An arginine on a loop marks one side of this site, with a run of strand residues across the middle and a cluster of aromatic side chains beyond. The target is a nitroreductase family deazaflavin-dependent oxidoreductase from Anaerolineae, and the binder is an antibody Fv. Nothing here rests on a binding measurement; every structure and outcome is a prediction.

Target sequence: MEDRSEIPFLYLTTTGWKSGQPHQIEIWFTALEDCFYIIAERGEKTHWVQNVRRQPAITFRVGEQMFKGTARMVEAEQEPQLHRQIQALSEAKYGWGDGLVVELKPKQKV

Starting design: VH: EVQLQESGPSLVKPSQTLSLTCSVTGDSVTSGMWNWIRKFPGNKLEYMGYIMRLGYTSYSPSLKSRISITRDTSKNQHYLQLNSVTSEDTATYYCASVIGKRQRAMRYWGQGTTLTVSS VL: DIVMTQSHKFMSTSVGHRVSITCKASQDVSEYLAWYQQKPGQSPKLLIYWADERFTGVPDRFTGSGSGTDFTLTISNVQSEDLADYFCQQVFQSPYTFGGGTKLEIK

Here is the predicted structure of the unmutated complex.
Amino acid sequence: MEDRSEIPFLYLTTTGWKSGQPHQIEIWFTALEDCFYIIAERGEKTHWVQNVRRQPAITFRVGEQMFKGTARMVEAEQEPQLHRQIQALSEAKYGWGDGLVVELKPKQKV
Amino acid sequence: EVQLQESGPSLVKPSQTLSLTCSVTGDSVTSGMWNWIRKFPGNKLEYMGYIMRLGYTSYSPSLKSRISITRDTSKNQHYLQLNSVTSEDTATYYCASVIGKRQRAMRYWGQGTTLTVSS
Amino acid sequence: DIVMTQSHKFMSTSVGHRVSITCKASQDVSEYLAWYQQKPGQSPKLLIYWADERFTGVPDRFTGSGSGTDFTLTISNVQSEDLADYFCQQVFQSPYTFGGGTKLEIK
């Protein structure tokens, strides 16, 4: 996985769970191994989190590279080592790492 | 508590470079997102751009050829430079920072500094 | 650029009344909308973020609503100190553009 640590934003497109329409957001991210990780400050209240739970198939862009992939929640209770590692990476990159951790696993470059 | 204060000249001649300083206390300019906004005499706000952690910048497309935002971590300041000014750049200039480190709503604003471009 | 439109440049009301200020985005900005109050001679102050979250210390008579493209700031029980300009701003993607502003006048 190419290291994109100097790029500050990832652009995530989700499907609106009520509307069925695409929703794009600009969000901070980190990369680890084959995946990208984003963190929701509002946790479950966040509209794009609700969208991801209903439709985990997503599209996202880092720099000029587009990906299709899947999103999943990283729960501290179930994956404590990964969760802690992602928070530390975000803290190192942005000075912040608290919130609901979401993994974006790329399936294909577009 | 984060505090921001703009400083710089109040008058600049056409074709010169406008240079303003934002002094920051209560947080480090190496964290978060640090923004410049201006308000024209007609009461309209224009978002100009930002500098954020790791030195990444983003500028409004209408200004991209003339604008530069930089910082000096040792002085805890960030700077706005706008080249080749005209009378249309006359405005009150604000520096602003966001809620927390990742929220993009502008929580903290400087008092603003009025800059006039005139012969 | 995402264009933010506040259709009323001026609004006039009386103390104790209710007023609603609208803001429309040229494209979907989800919940990433902030409202500011700027009183004469002062810097802007944050009122609402995430479209409907009241910032700390803001009186509960200020209410934000909306999502996507249509947003409203409602001021109930208007007070004389609410004389100000009100601006919306999308914080969805850079450049984080502002609406044209609405000046609230108190009769």

Numbering is sequential along each chain, not by an antibody scheme. Binder residues are labelled heavy or light; all others belong to the target. Each mutant is built on and compared with the incumbent, the best design so far.

## Heavy M52N

Heavy Met52, in CDR-H2, lies against the target's Pro8, Phe9 and Tyr94. If we introduce M52N, what we see is looser predicted binding. The mutant cannot be placed with confidence, but a short polar amide probably suits these rings less well than a flexible, nonpolar methionine.

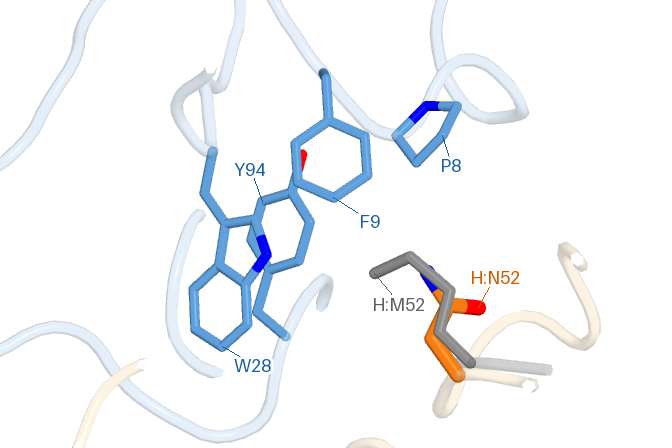
Heavy M52N near target Pro8, Phe9, Trp28 and Tyr94, with the old side chain gray, the new one orange and target residues blue. These views use one predicted model apiece and draw its polar contacts as dashes; only those that persist from model to model count as bonds in the text.

## Light D52Y

Light Asp52, in CDR-L2, only grazes the target's Arg42. Status of D52Y: predicted affinity diminished versus the incumbent. No reliable structure emerges, though losing a negative charge near arginine is a plausible cause.

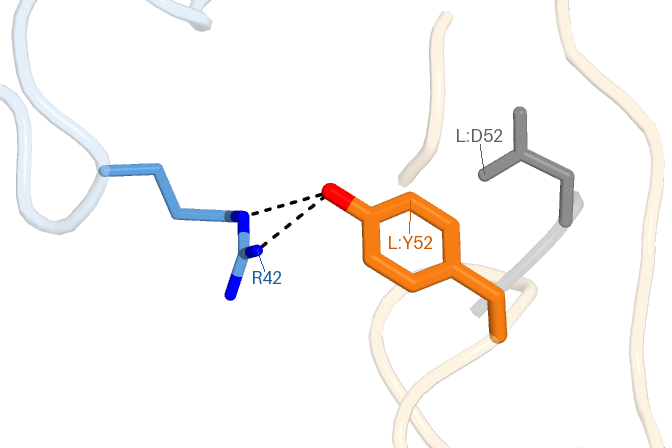
Light D52Y beside target Arg42.

## Light Y32V

Light Tyr32, in CDR-L1, makes faint contact with the target's Ile25 and Trp48. Introduced into the binder, Y32V gives a computed affinity that is compromised. The binding geometry is uncertain; valine may be unable to reach what tyrosine does.

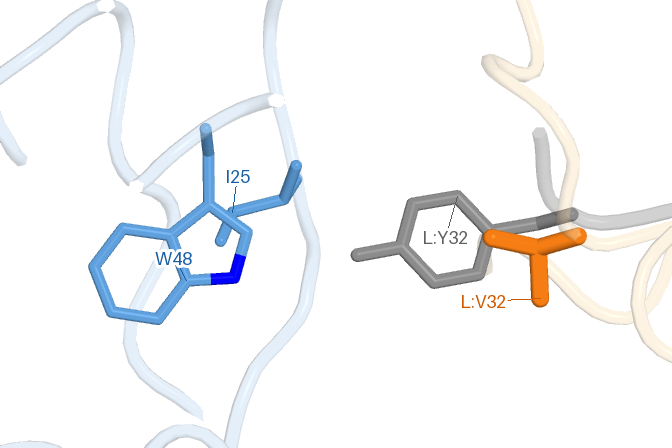
Light Y32V with target Ile25 and Trp48.

## Light E53W

Light Glu53, in CDR-L2, forms a salt bridge with the target's Arg42. If we introduce E53W, the modelled binding loosens. There is no trustworthy complex to inspect, but a neutral indole cannot keep the ion pair, which likely explains the drop.

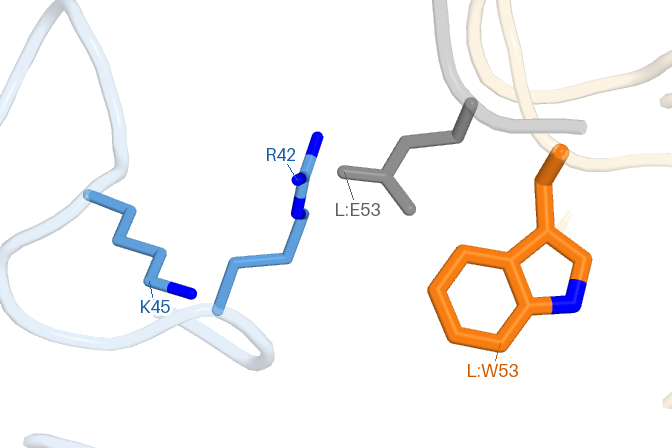
Light E53W near target Arg42 and Lys45.

## Light Y32F

This mutation removes only the hydroxyl from light Tyr32, which brushes the target's Ile25 and Trp48. Status of Y32F: predicted affinity below the incumbent's. The placement is again unresolved. Since valine and phenylalanine both fall short, the hydroxyl seems to matter more than the sparse contacts suggest.

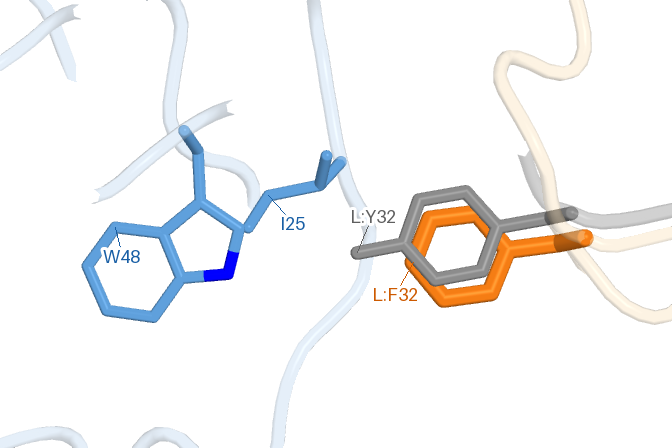
Light Y32F with target Ile25 and Trp48.

## Heavy M52I

Isoleucine keeps heavy position 52 nonpolar, where methionine meets the target's Pro8, Phe9 and Tyr94. Introduced into the binder, M52I lowers the expected affinity. No dependable model results. Hydrophobicity alone appears insufficient, and methionine's length and unbranched shape may be what fits.

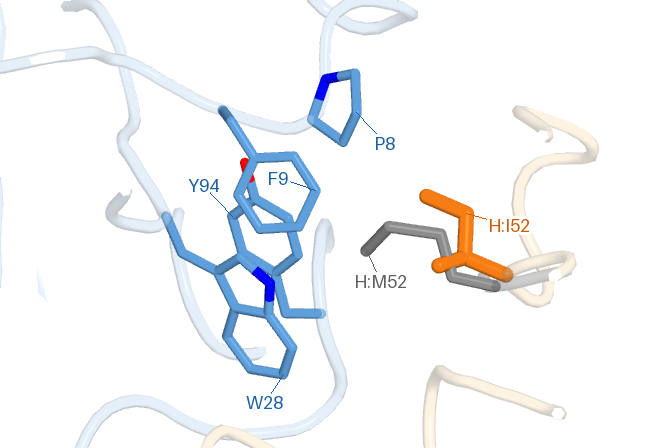
Heavy M52I among target Pro8, Phe9, Trp28 and Tyr94.

## Heavy Y56W and R102Y

Heavy Tyr56, in CDR-H2, rests on the target's Pro8, and heavy Arg102, in CDR-H3, on its Trp28 and Trp96. If we introduce Y56W and R102Y, what we see is much tighter predicted binding. This mutant becomes the incumbent.

Heavy Trp56 keeps Pro8, adds packing on Glu6 and hydrogen-bonds to that residue's backbone. Heavy Tyr102 only skims Glu41, while light Gln93 now settles against Glu26. The larger indole, with its NH donor, looks the likelier source of the gain, but neither mutation is tested alone.

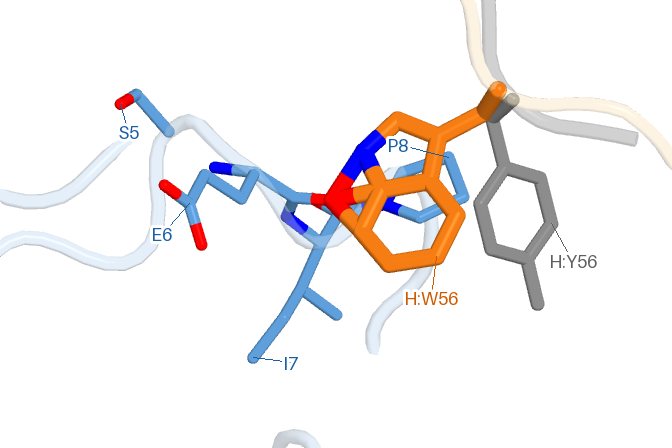
Heavy Y56W beside target Ser5, Glu6, Ile7 and Pro8.

## Heavy Q103D and light D52Q

Heavy Gln103, in CDR-H3, hydrogen-bonds to the target's Glu41, and in this incumbent light Asp52 forms a salt bridge with Arg42. Status of Q103D with D52Q: computed affinity diminished.

Heavy Asp103 hardly reaches Glu41, and light Gln52 has no stable target contact, although light Glu53 adds packing on Arg42. Setting one acid beside another and removing an ion pair could each be costly; their shares cannot be separated.

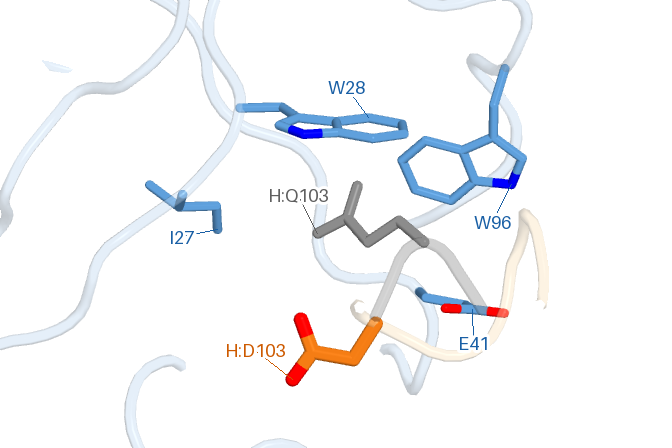
Heavy Q103D near target Ile27, Trp28, Glu41 and Trp96.

## Heavy M52I on the updated incumbent

Heavy Met52 now lies against the target's Trp28 and Tyr94. Introduced into this binder, M52I gives a predicted affinity that is compromised. Heavy Ile52 touches Pro8 instead of those aromatics, while light Glu31 loses its packing on His47 and light Gln93 leaves Glu26. Like asparagine, isoleucine probably lacks methionine's reach.

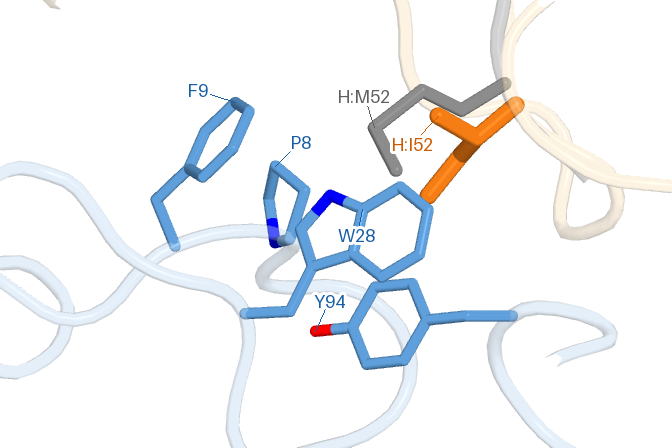
Heavy M52I with target Pro8, Phe9, Trp28 and Tyr94.

## Light D28N and E53Y

Light Asp28, in CDR-L1, hydrogen-bonds to the target's His23, and light Glu53 pairs with both Arg42 and Lys45. If we introduce D28N and E53Y, looser binding is predicted.

Light Asn28 scarcely meets His23, and light Tyr53 lies on Arg42 without the salt bridges. Heavy Met52 and Lys101 also lose packing, and heavy Trp56 its bond to Glu6. The result echoes E53W, suggesting that a ring is a poor substitute for this acid, though D28N may contribute.

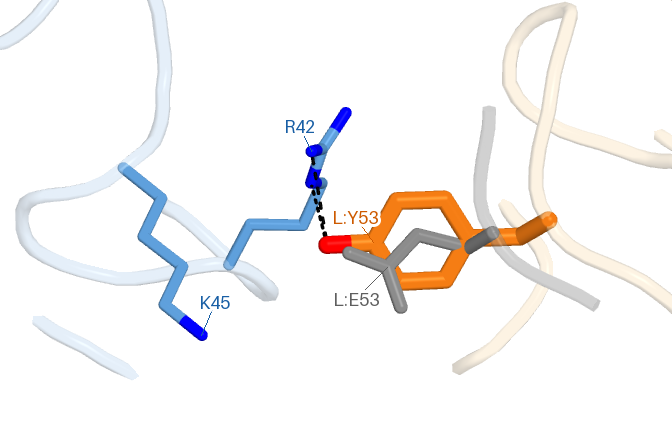
Light E53Y beside target Arg42 and Lys45.

## Heavy K101F and light F92Y

Heavy Lys101, in CDR-H3, leans on the target's Trp96, and light Phe92, in CDR-L3, covers Gln24 and Ile25. Status of K101F with F92Y: predicted affinity sharply diminished.

Heavy Phe101 shifts to Phe9, Ile27 and Trp28, and heavy Tyr102 gains Ile27, Glu41 and a bond to the Ile39 backbone. Light Tyr92 stays on Gln24 and bonds to its backbone but gives up Ile25, and light Gln93 leaves Glu26. With so much gained, the contacts do not explain the drop, and neither mutation can be singled out.

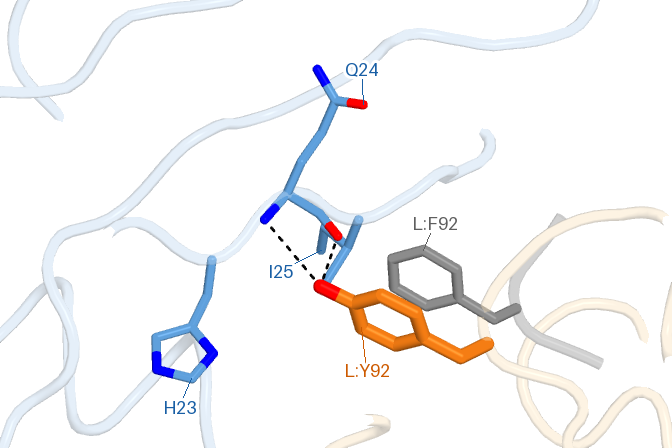
Light F92Y near target His23, Gln24 and Ile25.

## Light Q93F

Light Gln93, in CDR-L3, sits against the target's Glu26. Introduced into the binder, Q93F gives a modelled affinity that is roughly conserved, and the incumbent stays.

Light Phe93 spreads over Tyr11, Gln24, Ile25 and Glu26, and heavy Arg104 picks up Phe9. However, heavy Trp56 loses its bond to Glu6, heavy Lys101 leaves Trp96, and light Glu31 stops packing on His47. Gains and losses may cancel.

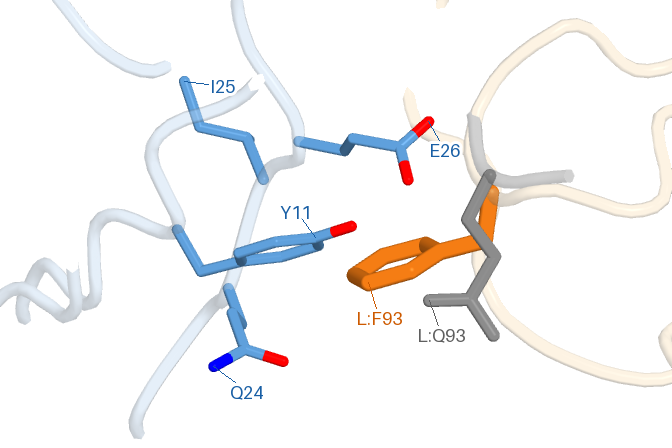
Light Q93F against target Tyr11, Gln24, Ile25 and Glu26.

## Heavy K101N

Heavy Lys101 rests against the target's Trp96. If we introduce K101N, what we see is weaker computed binding. Heavy Asn101 contacts Glu41 instead, and light Glu31 gains a hydrogen bond to His47. Both replacements at this position abandon Trp96, so a long, positively charged side chain may suit that ring best.

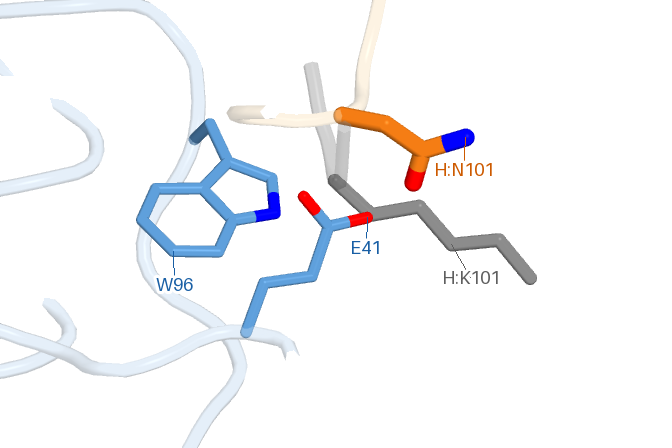
Heavy K101N with target Glu41 and Trp96.

## Light F92N

Light Phe92 lies over the target's Gln24 and Ile25, in a strand. Status of F92N: predicted affinity greatly improved over the incumbent. The mutation is carried forward.

Light Asn92 keeps Ile25, hydrogen-bonds to the Gln24 backbone and pairs its main chain with that of Glu26. Light Asp28 adds packing on His23, while the heavy Trp56 bond to Glu6 and the light Gln93 packing on Glu26 are lost. A small amide probably lets the loop approach the strand closely. Light Tyr92 also bonds to Gln24 but lacks the main-chain pairing, so size may matter alongside polarity.

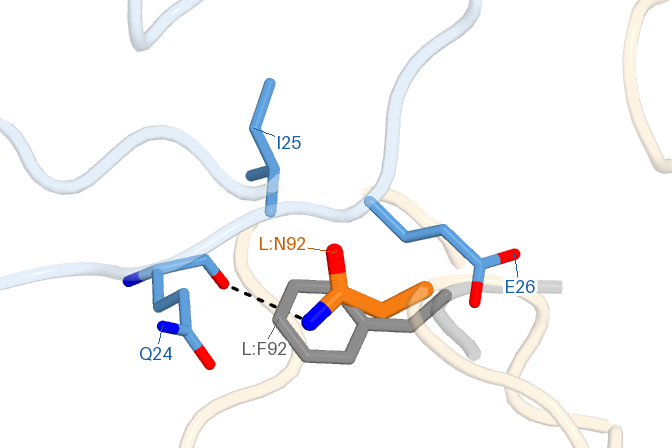
Light F92N beside target Gln24, Ile25 and Glu26.

## Light Q93F beside light Asn92

Light Gln93 now only brushes the target's Tyr11, Gln24 and Glu26. Introduced into this binder, Q93F gives a predicted affinity that is improved, and the mutant becomes the incumbent.

Light Phe93 packs on all of these and on Ile25. Light Asn92 now bonds to the Glu26 backbone through its side chain instead of its main chain, and heavy Arg53 loses its bond to the Lys93 backbone. The same mutation is neutral beside light Phe92, so its value apparently depends on its neighbour, perhaps because asparagine leaves the ring more room.

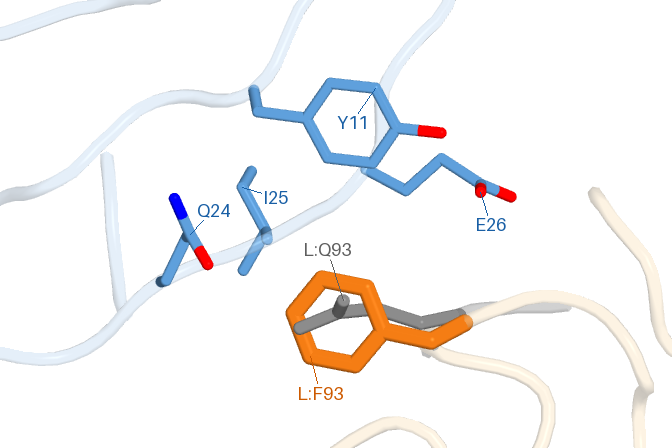
Light Q93F with target Tyr11, Gln24, Ile25 and Glu26.

## Light E31L and F93Y

Light Glu31, in CDR-L1, forms a salt bridge with the target's Arg42, lies against His47 and bonds to its backbone. Light Phe93 covers Tyr11 and Gln24 through Glu26. If we introduce E31L and F93Y, what we see is far looser predicted binding.

Light Leu31 keeps only the His47 packing, and light Tyr93 only Tyr11. Contacts shift elsewhere too: heavy Met52 trades Phe9 for Pro8, and heavy Trp56 trades Lys93 and Tyr94 for Ile7. The missing charge and the ring's retreat from the strand are both plausible causes.

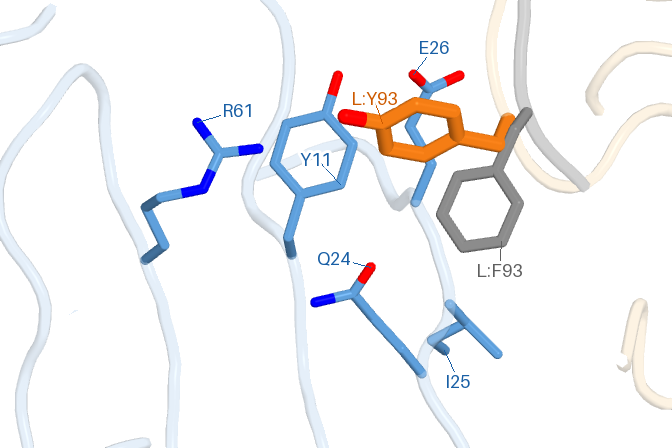
Light F93Y near target Tyr11, Gln24, Ile25, Glu26 and Arg61.

## The design and the target's preferences

The best design carries heavy Y56W and R102Y with light F92N and Q93F. Its interface is modelled with confidence, and its predicted binding is far better than that of the starting design.

Final design: VH: EVQLQESGPSLVKPSQTLSLTCSVTGDSVTSGMWNWIRKFPGNKLEYMGYIMRLGWTSYSPSLKSRISITRDTSKNQHYLQLNSVTSEDTATYYCASVIGKYQRAMRYWGQGTTLTVSS VL: DIVMTQSHKFMSTSVGHRVSITCKASQDVSEYLAWYQQKPGQSPKLLIYWADERFTGVPDRFTGSGSGTDFTLTISNVQSEDLADYFCQQVNFSPYTFGGGTKLEIK

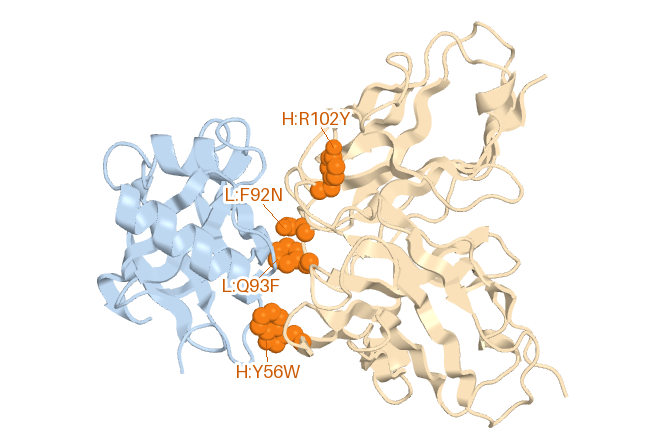
The final complex, with the target pale blue, the binder pale orange and side chains that differ from the start as orange spheres.

Along the target's Gln24 to Glu26 strand, the predictions favor a small amide at light 92 to bond with the backbone and, given that neighbour, phenylalanine at light 93 to cover the strand and Tyr11. Heavy Arg104 and light Tyr96 also hydrogen-bond to Glu26, though neither is varied.

Around the target's Arg42, they favor acids at light 31, 52 and 53, all salt-bridged to it in the final model. Nearby, light Tyr32 packs on Ile25 and hydrogen-bonds to Trp48, and light Asp28 bonds to His23.

On the aromatic side, they favor flexible methionine at heavy 52, against the target's Phe9, Trp28 and Tyr94. Tryptophan at heavy 56 spans Glu6, Pro8, Lys93 and Tyr94, though its credit is shared with heavy Tyr102. Lysine remains preferred at heavy 101, despite having no steady contact in the final model.

The predictions argue against neutralizing the acids facing Arg42, shortening or branching heavy 52, and removing the light Tyr32 hydroxyl. More tentatively, because the evidence comes from paired mutations, they discourage an acid facing Glu41 and tyrosine at light 92 or 93.